Mutating an antibody Fv against a DUF3850 protein

The antibody covered a lysine- and arginine-rich strand and nearby loops on its target, a DUF3850 domain-containing protein from Acetobacter.

Target sequence: MEHPSRREGVRHKLKIKPSYFAALKRGEKTCEIRLNDRDYRVGDVLDFAPIRDDGTYTGEVATYGVSHVLKDFEGLAEGYVALSLR

Starting Fv: VH: EVQLVESGPALVKPTQTLTLTCSFSGFSLNTPGLVVSWIRQPPGKALEWLALIGPPEKPGYITYSSSLKTRLTISKDTSKSQVVLTMTNMDPVDTATYYCARGYDSEYYFDIRFDLWGRGTLVTVSS VL: QPVLTQPPSASGTPGQRVTISCSGSSSNIDGLGVSWYQQVPGTAPKLLIYGNNKRASGVPDRFSGSKSATSASLAISGLQSEDEADYYCAATDLSGDIEVVFGGGTKLTVL

Computed backbone of the complex, before any changes:
Amino acid sequence: MEHPSRREGVRHKLKIKPSYFAALKRGEKTCEIRLNDRDYRVGDVLDFAPIRDDGTYTGEVATYGVSHVLKDFEGLAEGYVALSLR
Amino acid sequence: EVQLVESGPALVKPTQTLTLTCSFSGFSLNTPGLVVSWIRQPPGKALEWLALIGPPEKPGYITYSSSLKTRLTISKDTSKSQVVLTMTNMDPVDTATYYCARGYDSEYYFDIRFDLWGRGTLVTVSS
Amino acid sequence: QPVLTQPPSASGTPGQRVTISCSGSSSNIDGLGVSWYQQVPGTAPKLLIYGNNKRASGVPDRFSGSKSATSASLAISGLQSEDEADYYCAATDLSGDIEVVFGGGTKLTVL
């Protein structure tokens, strides 16, 4: 089946707490929950950049693909999605 | 009325230090997510970003243009509703209109934007 | 490199659609928010577009923004004489510490 929209994966550069960033890199965190204000889709790419509580950037980036988007789910706040990361 | 006003010397001699003050009215510098930036524009040329100081909840969020960072210092005094820029070792090429601008930075994204600008102040660097 | 490249000039006639490009890099436009500013000569810049495609308050819907990987575009439809101004793109750059970079500006002439 041909992709109806043929949308190329969009890259999103996202802020993350350093502790969650470390969990991503260890393979422990595989899901990201956020407001769907960027129309996240399967095939999109997330570049996580850790920002400390005082606002400083660590200079690191880790990249993950979106493998699944869960939306309109009873356990999520209105407009939020859960993004599965690969 | 919400506004920003830049103040400082109109004329500076080469090698001197420039100090500019941005005074705010009609809103609080304690507003969550609020950033303040300095941007300059040499006569007839492009906008050049200089420095940014982040919201009060992120006290380490201070960033400078990489090409000018050794010459710049930005600070904020929320009780005086002021942001101050200091630029050392001024040179005639630094002649420009200097703007301060209010903006917002997102909790989750890197999409800084400047929605309110002062009228600018012309600083001429000449002997 | 944090430099955003814009054509130095663009032109159109009233009623036409004009686009202004902004070319950047993987460190600034690709995945980061792009904003656009209008500057009428002798005045301070005014925010038109932020977050790639969101219009600032009070900006007519004939102004629109779009983005691809390392390039962004401002479109002005129904061109009017008062649209004659300089236009600047801006983005966050993450090649080092966080900074904001502006394009070189595009002088739009309405013929």
């Amino acid at each position: 089946m041909e992709h109806p929209s043929r949308r190329e994966g969009v890259r999103h550069k996202l802020k993350i707490k350093p502790s969650y960033f470390a969990a991503l890199k260890r393979g422990e965190k595989t899901c990201e929950i956020r407001l769907n204000d960027r129309d996240y889709r399967v095939g999109d790419v997330l570049d996580f950049a850790p920002i400390r509580d005082d606002g400083t950037y660590t200079g690191e980036v880790a990249t993950y693909g979106v493998s699944h988007v869960l939306k309109d789910f009873e356990g999520l706040a209105e407009g939020y999605v859960a993004l599965s990361l690969r | 009325e919400v506004q920003l006003v830049e103040s400082g010397p109109a004329l500076v001699k080469p090698t001197q230090t420039l100090t500019l003050t941005c005074s705010f009215s009609g809103f609080s510098l304690n507003t969550p997510g609020l950033v303040v930036s300095w941007i300059r524009q040499p006569p007839g040329k492009a906008l050049e970003w200089l420095a940014l100081i982040g919201p009060p909840e992120k006290p380490g969020y201070i960033t400078y243009s990489s090409s000018l960072k050794t010459r710049l210092t930005i600070s904020k005094d929320t009780s005086k509703s002021q942001v101050v820029l200091t630029m050392t070792n001024m040179d005639p090429v630094d002649t420009a209109t200097y703007y301060c601008a209010r903006g917002y930075d997102s909790e989750y994204y890197f999409d800084i934007r400047f929605d309110l600008w002062g009228r600018g102040t012309l600083v001429t660097v000449s002997s | 490199q944090p430099v955003l490249t814009q054509p130095p000039s663009a032109s159109g006639t009233p009623g036409q659609r004009v686009t202004i490009s902004c070319s950047g890099s993987s460190s600034n436009i690709d995945g980061l928010g792009v904003s656009w500013y209008q500057q009428v000569p002798g005045t301070a810049p005014k925010l038109l577009i932020y977050g790639n495609n969101k219009r600032a308050s009070g900006v007519p819907d004939r102004f629109s923004g779009s983005k691809s990987a390392t390039s962004a575009s401002l479109a002005i439809s129904g061109l009017q004489s008062e649209d004659e101004a300089d236009y600047y793109c801006a983005a966050t750059d993450l090649s080092g510490d966080i900074e904001v970079v502006f394009g070189g500006g595009t002088k739009l002439t309405v013929l």

Numbering is sequential along each chain. Residues marked VH or VL are the antibody's, and unmarked ones are the target's. Nothing was measured in a lab: all structures and outcomes came from a computer model.

Design 1 made VH Asp105→Glu/Asp111→Glu in CDR-H3, where the aspartates formed salt bridges with Lys15 and Arg38, respectively. It was predicted to bind far worse than the start, and no reliable pose emerged. The charges were unchanged, so side-chain length may have mattered at one or both sites.

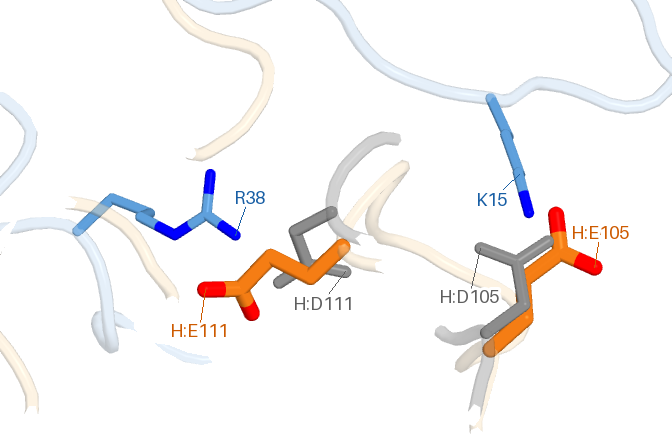
VH Asp105→Glu/Asp111→Glu overlaid on the earlier pose, with old side chains gray, new ones orange and target Lys15 and Arg38 blue. Only one of the repeated predictions is pictured each time, with dashes for its possible hydrogen bonds; the description keeps to bonds found in a majority of the models.

Design 2 tried VL Ser27→Thr/Asp30→Asn in CDR-L1. VL Ser27 grazed Lys13, while VL Asp30 formed a salt bridge with Arg11 and a backbone hydrogen bond with Lys13. The predicted effect was strongly negative, and the model could not confidently place the antibody. Losing the charge facing Arg11 may have contributed.

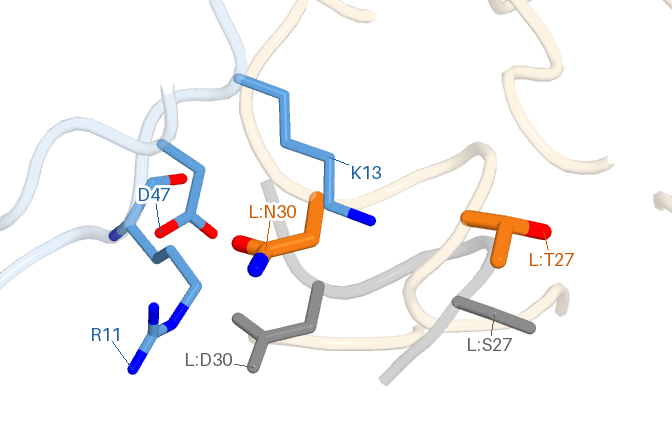
VL Ser27→Thr/Asp30→Asn with target Arg11, Lys13 and Asp47.

Design 3 introduced VH Val36→Ile/Glu57→Asp. The CDR-H1 valine had no steady target contact, and the CDR-H2 glutamate only brushed Asp53. This pair was predicted to be helpful and became the running best. Neither new residue gained contacts, but VH Lys58 now hydrogen-bonded to the Asp53 backbone and VH Tyr108 made a backbone hydrogen bond with Arg34. VH Phe110 lost Leu14, and VH Asp111 lost its bridge to Arg38. A small adjustment of the loops may explain the benefit.

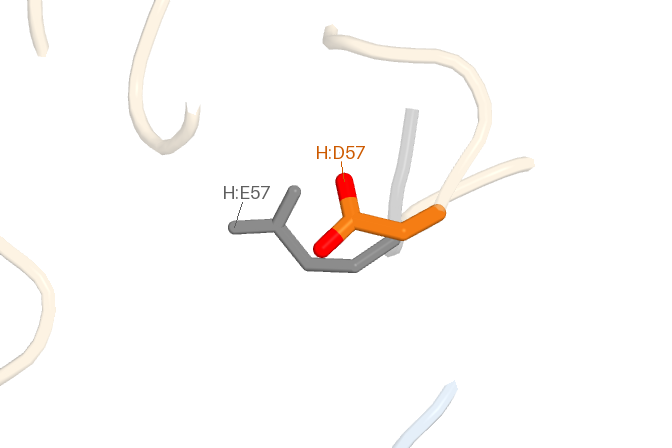
VH Glu57→Asp, with no target residue close enough to draw.

In design 4, VL Gly31→Asp/Leu94→Tyr replaced a glycine bonded backbone to backbone with Lys13 and a CDR-L3 leucine resting on Tyr57. By the model, it was much less likely to bind. VL Asp31 bonded to the Arg11 backbone, His12 and Arg38, while VL Tyr94 reached Lys13, Asp47 and Val61. However, VL residues 26, 30 and 31 all lost their hydrogen bonds to Lys13, suggesting that the new contacts came at the cost of CDR-L1's alignment on the strand.

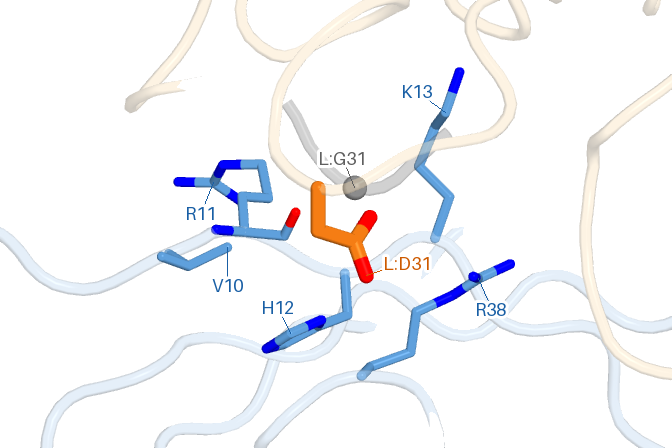
VL Gly31→Asp with target Arg11, His12, Lys13 and Arg38, the old binder overlaid on the new pose.

Design 5 carried VH Asp57→Pro/Tyr109→Pro. VH Asp57 grazed Asp53. VH Tyr109 packed against Leu14, Asp37 and Arg38, hydrogen-bonded to Asp37 and Tyr40, and made a backbone hydrogen bond with Lys15. The pair was predicted to be very harmful, leaving no dependable pose. Proline lacks both the phenol ring and a backbone NH, and could have distorted either loop.

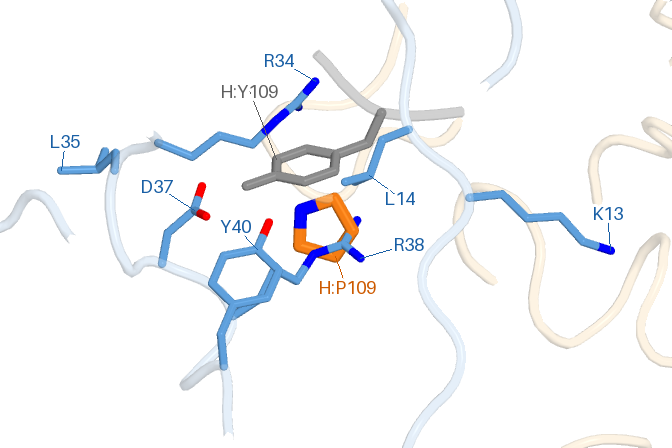
VH Tyr109→Pro overlaid on the earlier pose, with target Leu14, Asp37, Arg38 and Tyr40.

Design 6, VH Asp57→Glu/Gly60→Tyr, restored the original glutamate beside Asp53 and replaced a glycine that paired with the Asp54 backbone. It was predicted to bind far worse, with an uncertain pose. Since the start had accommodated the glutamate, the likelier cause was a bulky ring in this close backbone pairing.

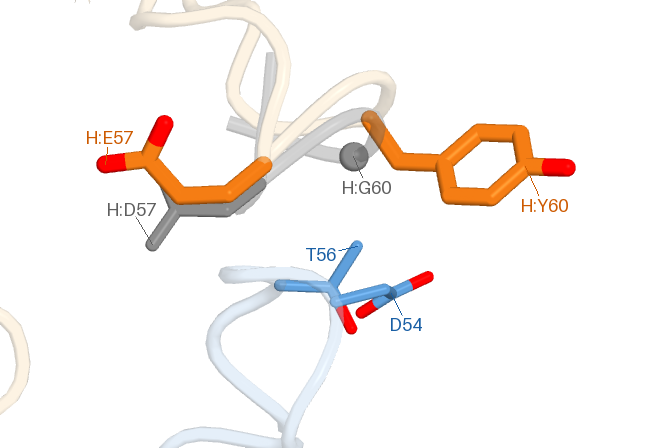
VH Asp57→Glu/Gly60→Tyr overlaid on the earlier pose, with target Asp54 and Thr56.

Design 7 combined VH Glu107→Met/VL Gly31→Ala. The glutamate lightly touched Lys15, and the glycine bonded to the Lys13 backbone. The predicted effect was sharply negative, and no trustworthy complex formed. Even a methyl group may have crowded the strand, although losing an acid near Lys15 could also have counted.

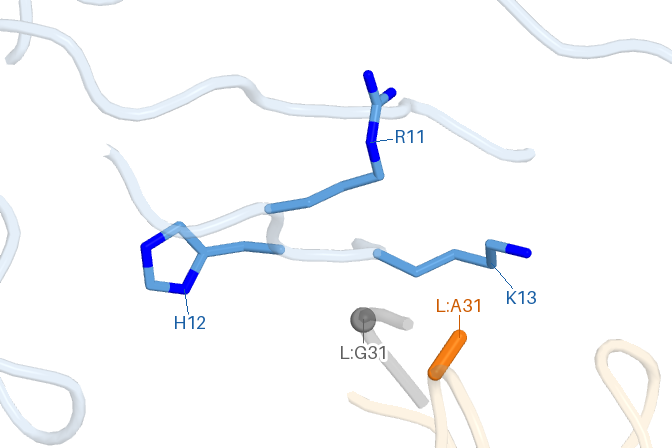
VL Gly31→Ala with target Arg11, His12 and Lys13.

Design 8 changed two serines, VH Ser106→Arg/VL Ser27→Tyr. The first made a backbone hydrogen bond with Lys15, and the second skimmed Lys13. The model rated it far less likely to bind and settled on no pose. Added bulk, or positive charge near a basic strand, might have been responsible.

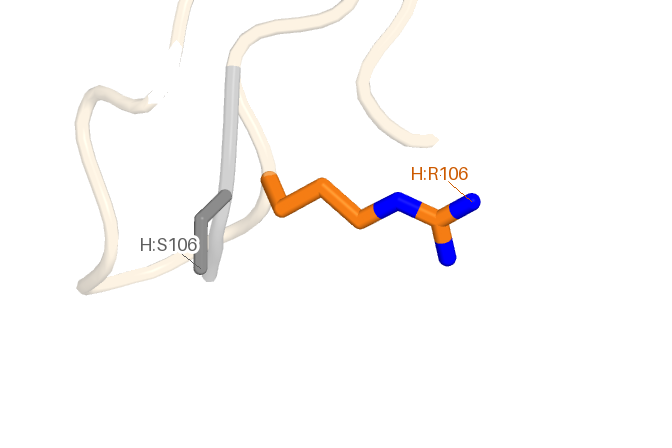
VH Ser106→Arg overlaid on the earlier pose, with no target residue close enough to draw.

Design 9 made VH Tyr61→His/Tyr108→Asp. VH Tyr61 paired with the Asp54 backbone and lay against Gly55, while VH Tyr108 made backbone hydrogen bonds with Lys15 and Arg34. These mutations were predicted to be highly harmful, and the placement became unreliable. The hydrogen bonds did not directly require tyrosine, so the rings may have helped shape their loops.

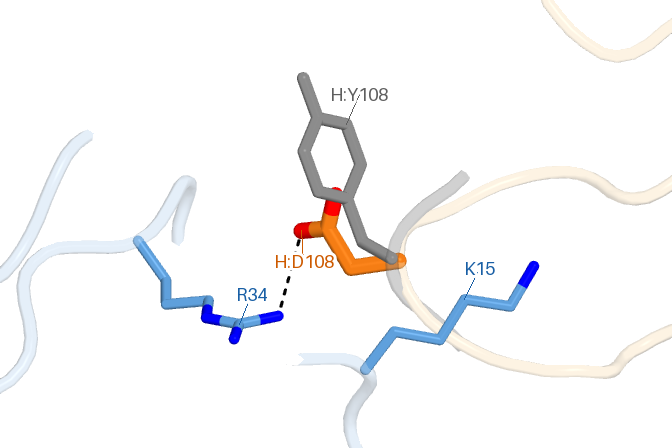
VH Tyr108→Asp with target Lys15 and Arg34.

In design 10, VH Tyr109→Asp/VL Ser26→Glu replaced the ring lying among Leu14, Asp37 and Arg38 and a serine with a backbone hydrogen bond to Lys13. Predicted binding was far worse, without a credible pose. Aspartate probably could not fill the tyrosine's space, though the glutamate may have added to the loss.

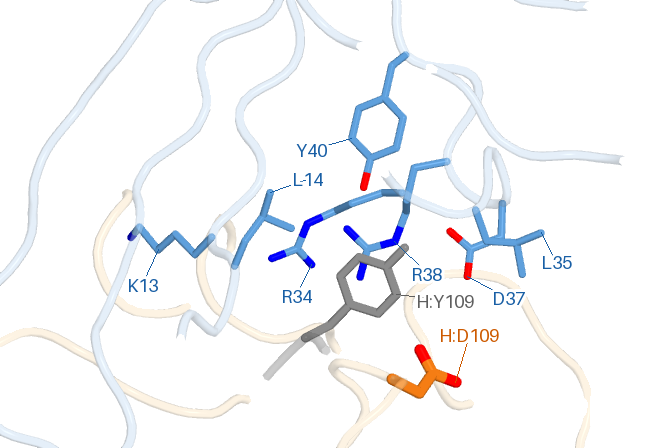
VH Tyr109→Asp overlaid on the earlier pose, with target Leu14, Asp37, Arg38 and Tyr40.

Design 11, VH Tyr109→Arg/VL Gly31→Lys, altered the same tyrosine and the glycine paired with Lys13. The predicted effect was heavily negative, and the pose was unresolved. Both mutations brought long, positive side chains toward basic target residues, so repulsion and poor fit were plausible.

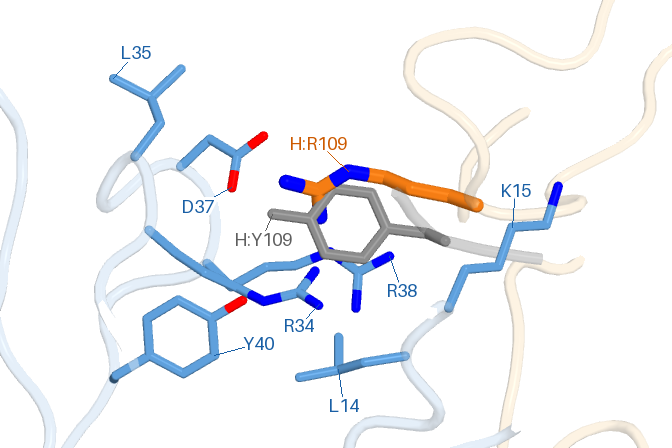
VH Tyr109→Arg overlaid on the earlier pose, with target Leu14, Asp37, Arg38 and Tyr40.

Design 12 tested VH Gly60→Met/VL Asp97→Arg, at the glycine paired with Asp54 and a CDR-L3 aspartate that grazed Tyr57. It was much less likely to bind, by the model, which gave no firm placement. As in design 6, VH position 60 may have lacked room for a large side chain, but the charge reversal could not be excluded.

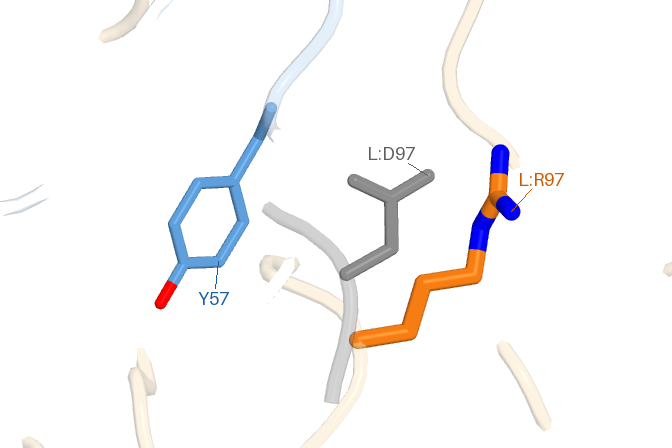
VL Asp97→Arg overlaid on the earlier pose, with target Tyr57.

Design 13 made VH Tyr108→Arg/Tyr109→Thr. Both tyrosines had backbone hydrogen bonds with Lys15; the first also bonded to Arg34 and the second to Asp37 and Tyr40. It was predicted to bind far worse. The Lys15 bonds survived, and VH Arg108 gained a salt bridge with Glu32 and a hydrogen bond to Ile33, but sat near the like charge of Arg34. VH Thr109 kept Leu14 and lost Asp37, Arg38 and Tyr40, while VH Lys58 let go of Asp53 and Asp54. These losses apparently outweighed the gains.

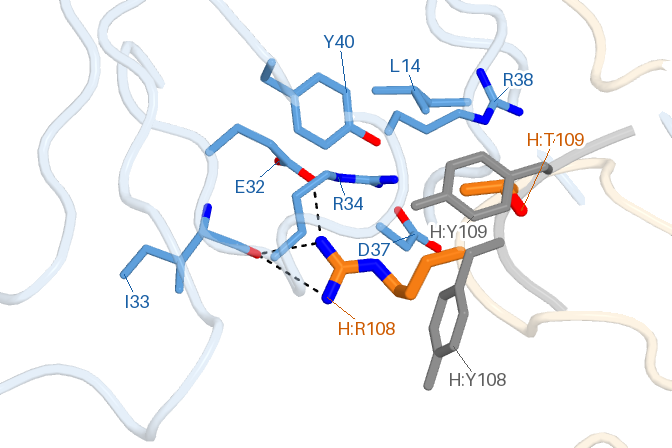
VH Tyr108→Arg/Tyr109→Thr with target Glu32, Arg34, Asp37, Arg38 and Tyr40.

Design 14 introduced VL Leu32→Asn/Asn52→Ser. The CDR-L1 leucine packed against Lys13, and the CDR-L2 asparagine had no steady target contact. The design was predicted to bind better and became the running best. VL Asn32 still lay against Lys13, now joined by VL Leu94, and VH Asp111 regained its bridge to Arg38. A polar amide may have suited the lysine better than leucine did, though the serine could have helped indirectly.

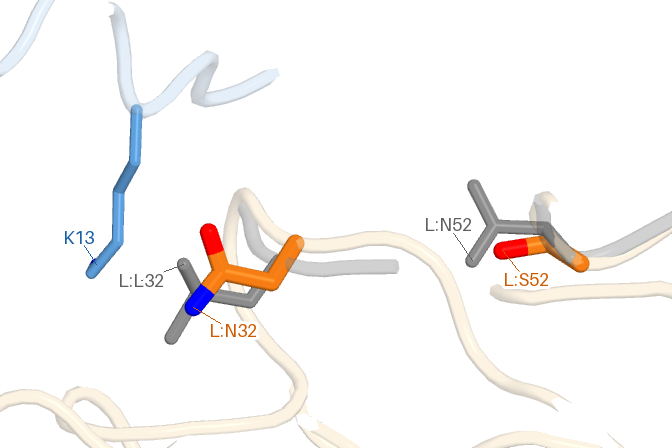
VL Leu32→Asn/Asn52→Ser with target Lys13.

Design 15 tried VH Tyr61→Leu/VL Asp30→Arg, replacing the tyrosine on Asp54 and Gly55 and the aspartate that engaged Arg11 and Lys13. The predicted effect was negative. VH Leu61 scarcely reached its loop, VL Arg30 faced Arg11 with a like charge, and VL residues 26, 30 and 32 lost their hold on Lys13. New packing on Tyr57 by VH Phe110 and VL Leu94 apparently did not compensate.

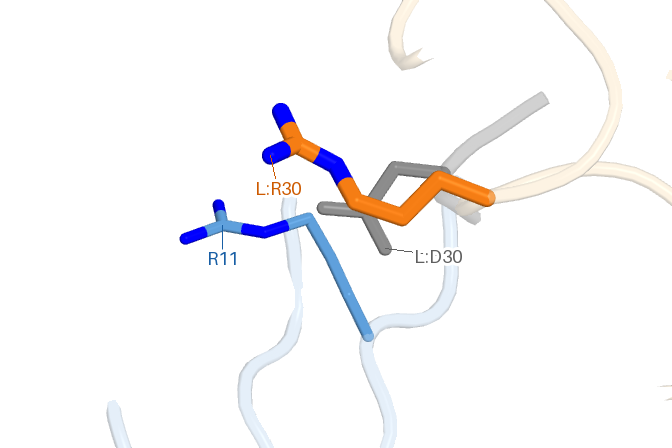
VL Asp30→Arg with target Arg11.

Design 16 carried VH Gly33→Asn/VL Ala56→Pro, at CDR-H1 and CDR-L2 positions without steady target contacts. The pair was predicted to be harmless but no improvement, and was not kept. The new residues also stayed clear of the target, which probably explained the result.

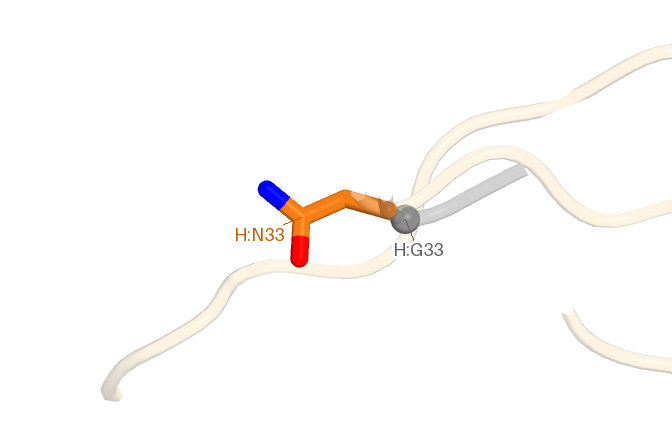
VH Gly33→Asn, with no target residue close enough to draw.

Design 17, VH Tyr109→Asp/VL Asn32→Leu, replaced the tyrosine bonded to Asp37 and Tyr40 and restored leucine against Lys13. By the model, it was less likely to bind. VL Leu32 still packed on Lys13. VH Asp109 kept the Lys15 bond and formed a salt bridge with Arg38, but lost the ring's packing and hydrogen bonds and sat near the like charge of Asp37. That exchange probably cost something, as the reversion may have.

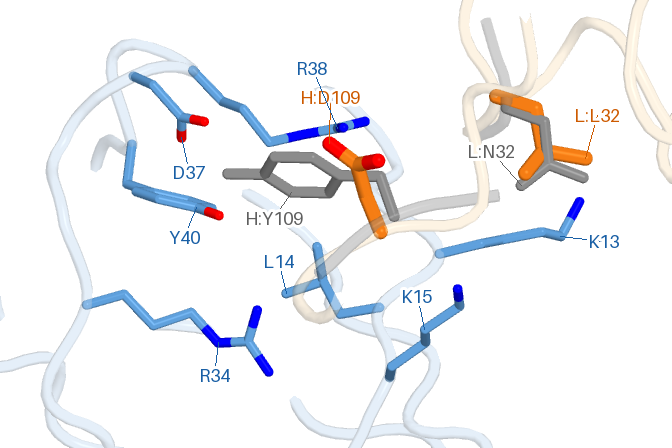
VH Tyr109→Asp/VL Asn32→Leu with target Lys13, Asp37, Arg38 and Tyr40.

Design 14 was the best overall, carrying VH Val36→Ile/Glu57→Asp and VL Leu32→Asn/Asn52→Ser. It had a confident modelled interface and was predicted to bind far better than the start.

Final Fv: VH: EVQLVESGPALVKPTQTLTLTCSFSGFSLNTPGLVISWIRQPPGKALEWLALIGPPDKPGYITYSSSLKTRLTISKDTSKSQVVLTMTNMDPVDTATYYCARGYDSEYYFDIRFDLWGRGTLVTVSS VL: QPVLTQPPSASGTPGQRVTISCSGSSSNIDGNGVSWYQQVPGTAPKLLIYGSNKRASGVPDRFSGSKSATSASLAISGLQSEDEADYYCAATDLSGDIEVVFGGGTKLTVL

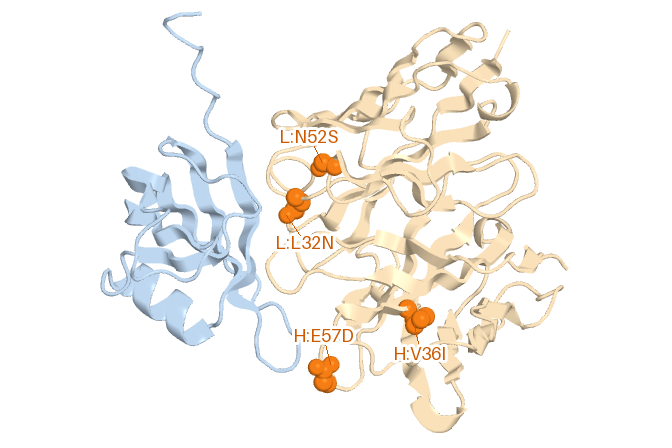
The final complex, with the target pale blue, the binder pale orange and side chains that differ from the start as orange spheres.

The predictions favored a binder that held the Arg11–Lys15 strand through backbone hydrogen bonds from CDR-L1 and CDR-H3, and paired CDR-H2 with Asp54. They favored glycine at VL 31 and VH 60, where backbones met, and aspartates at VL 30, VH 105 and VH 111, facing Arg11, Lys15 and Arg38. Tyrosine suited VH 109, packing and hydrogen-bonding at Leu14, Asp37 and Tyr40. It was also retained at VH 61 and 108, and the unmutated VH Phe110 covered Ala49 and Ile51.

Because mutations came in pairs, these individual preferences remained inferences. Predicted gains came from modest changes at or beyond the rim, including polar VL Asn32 beside Lys13. The predictions argued against enlarging the contact glycines, replacing VH Tyr109, bringing positive charge to the basic surface, or trading established backbone bonds for new salt bridges.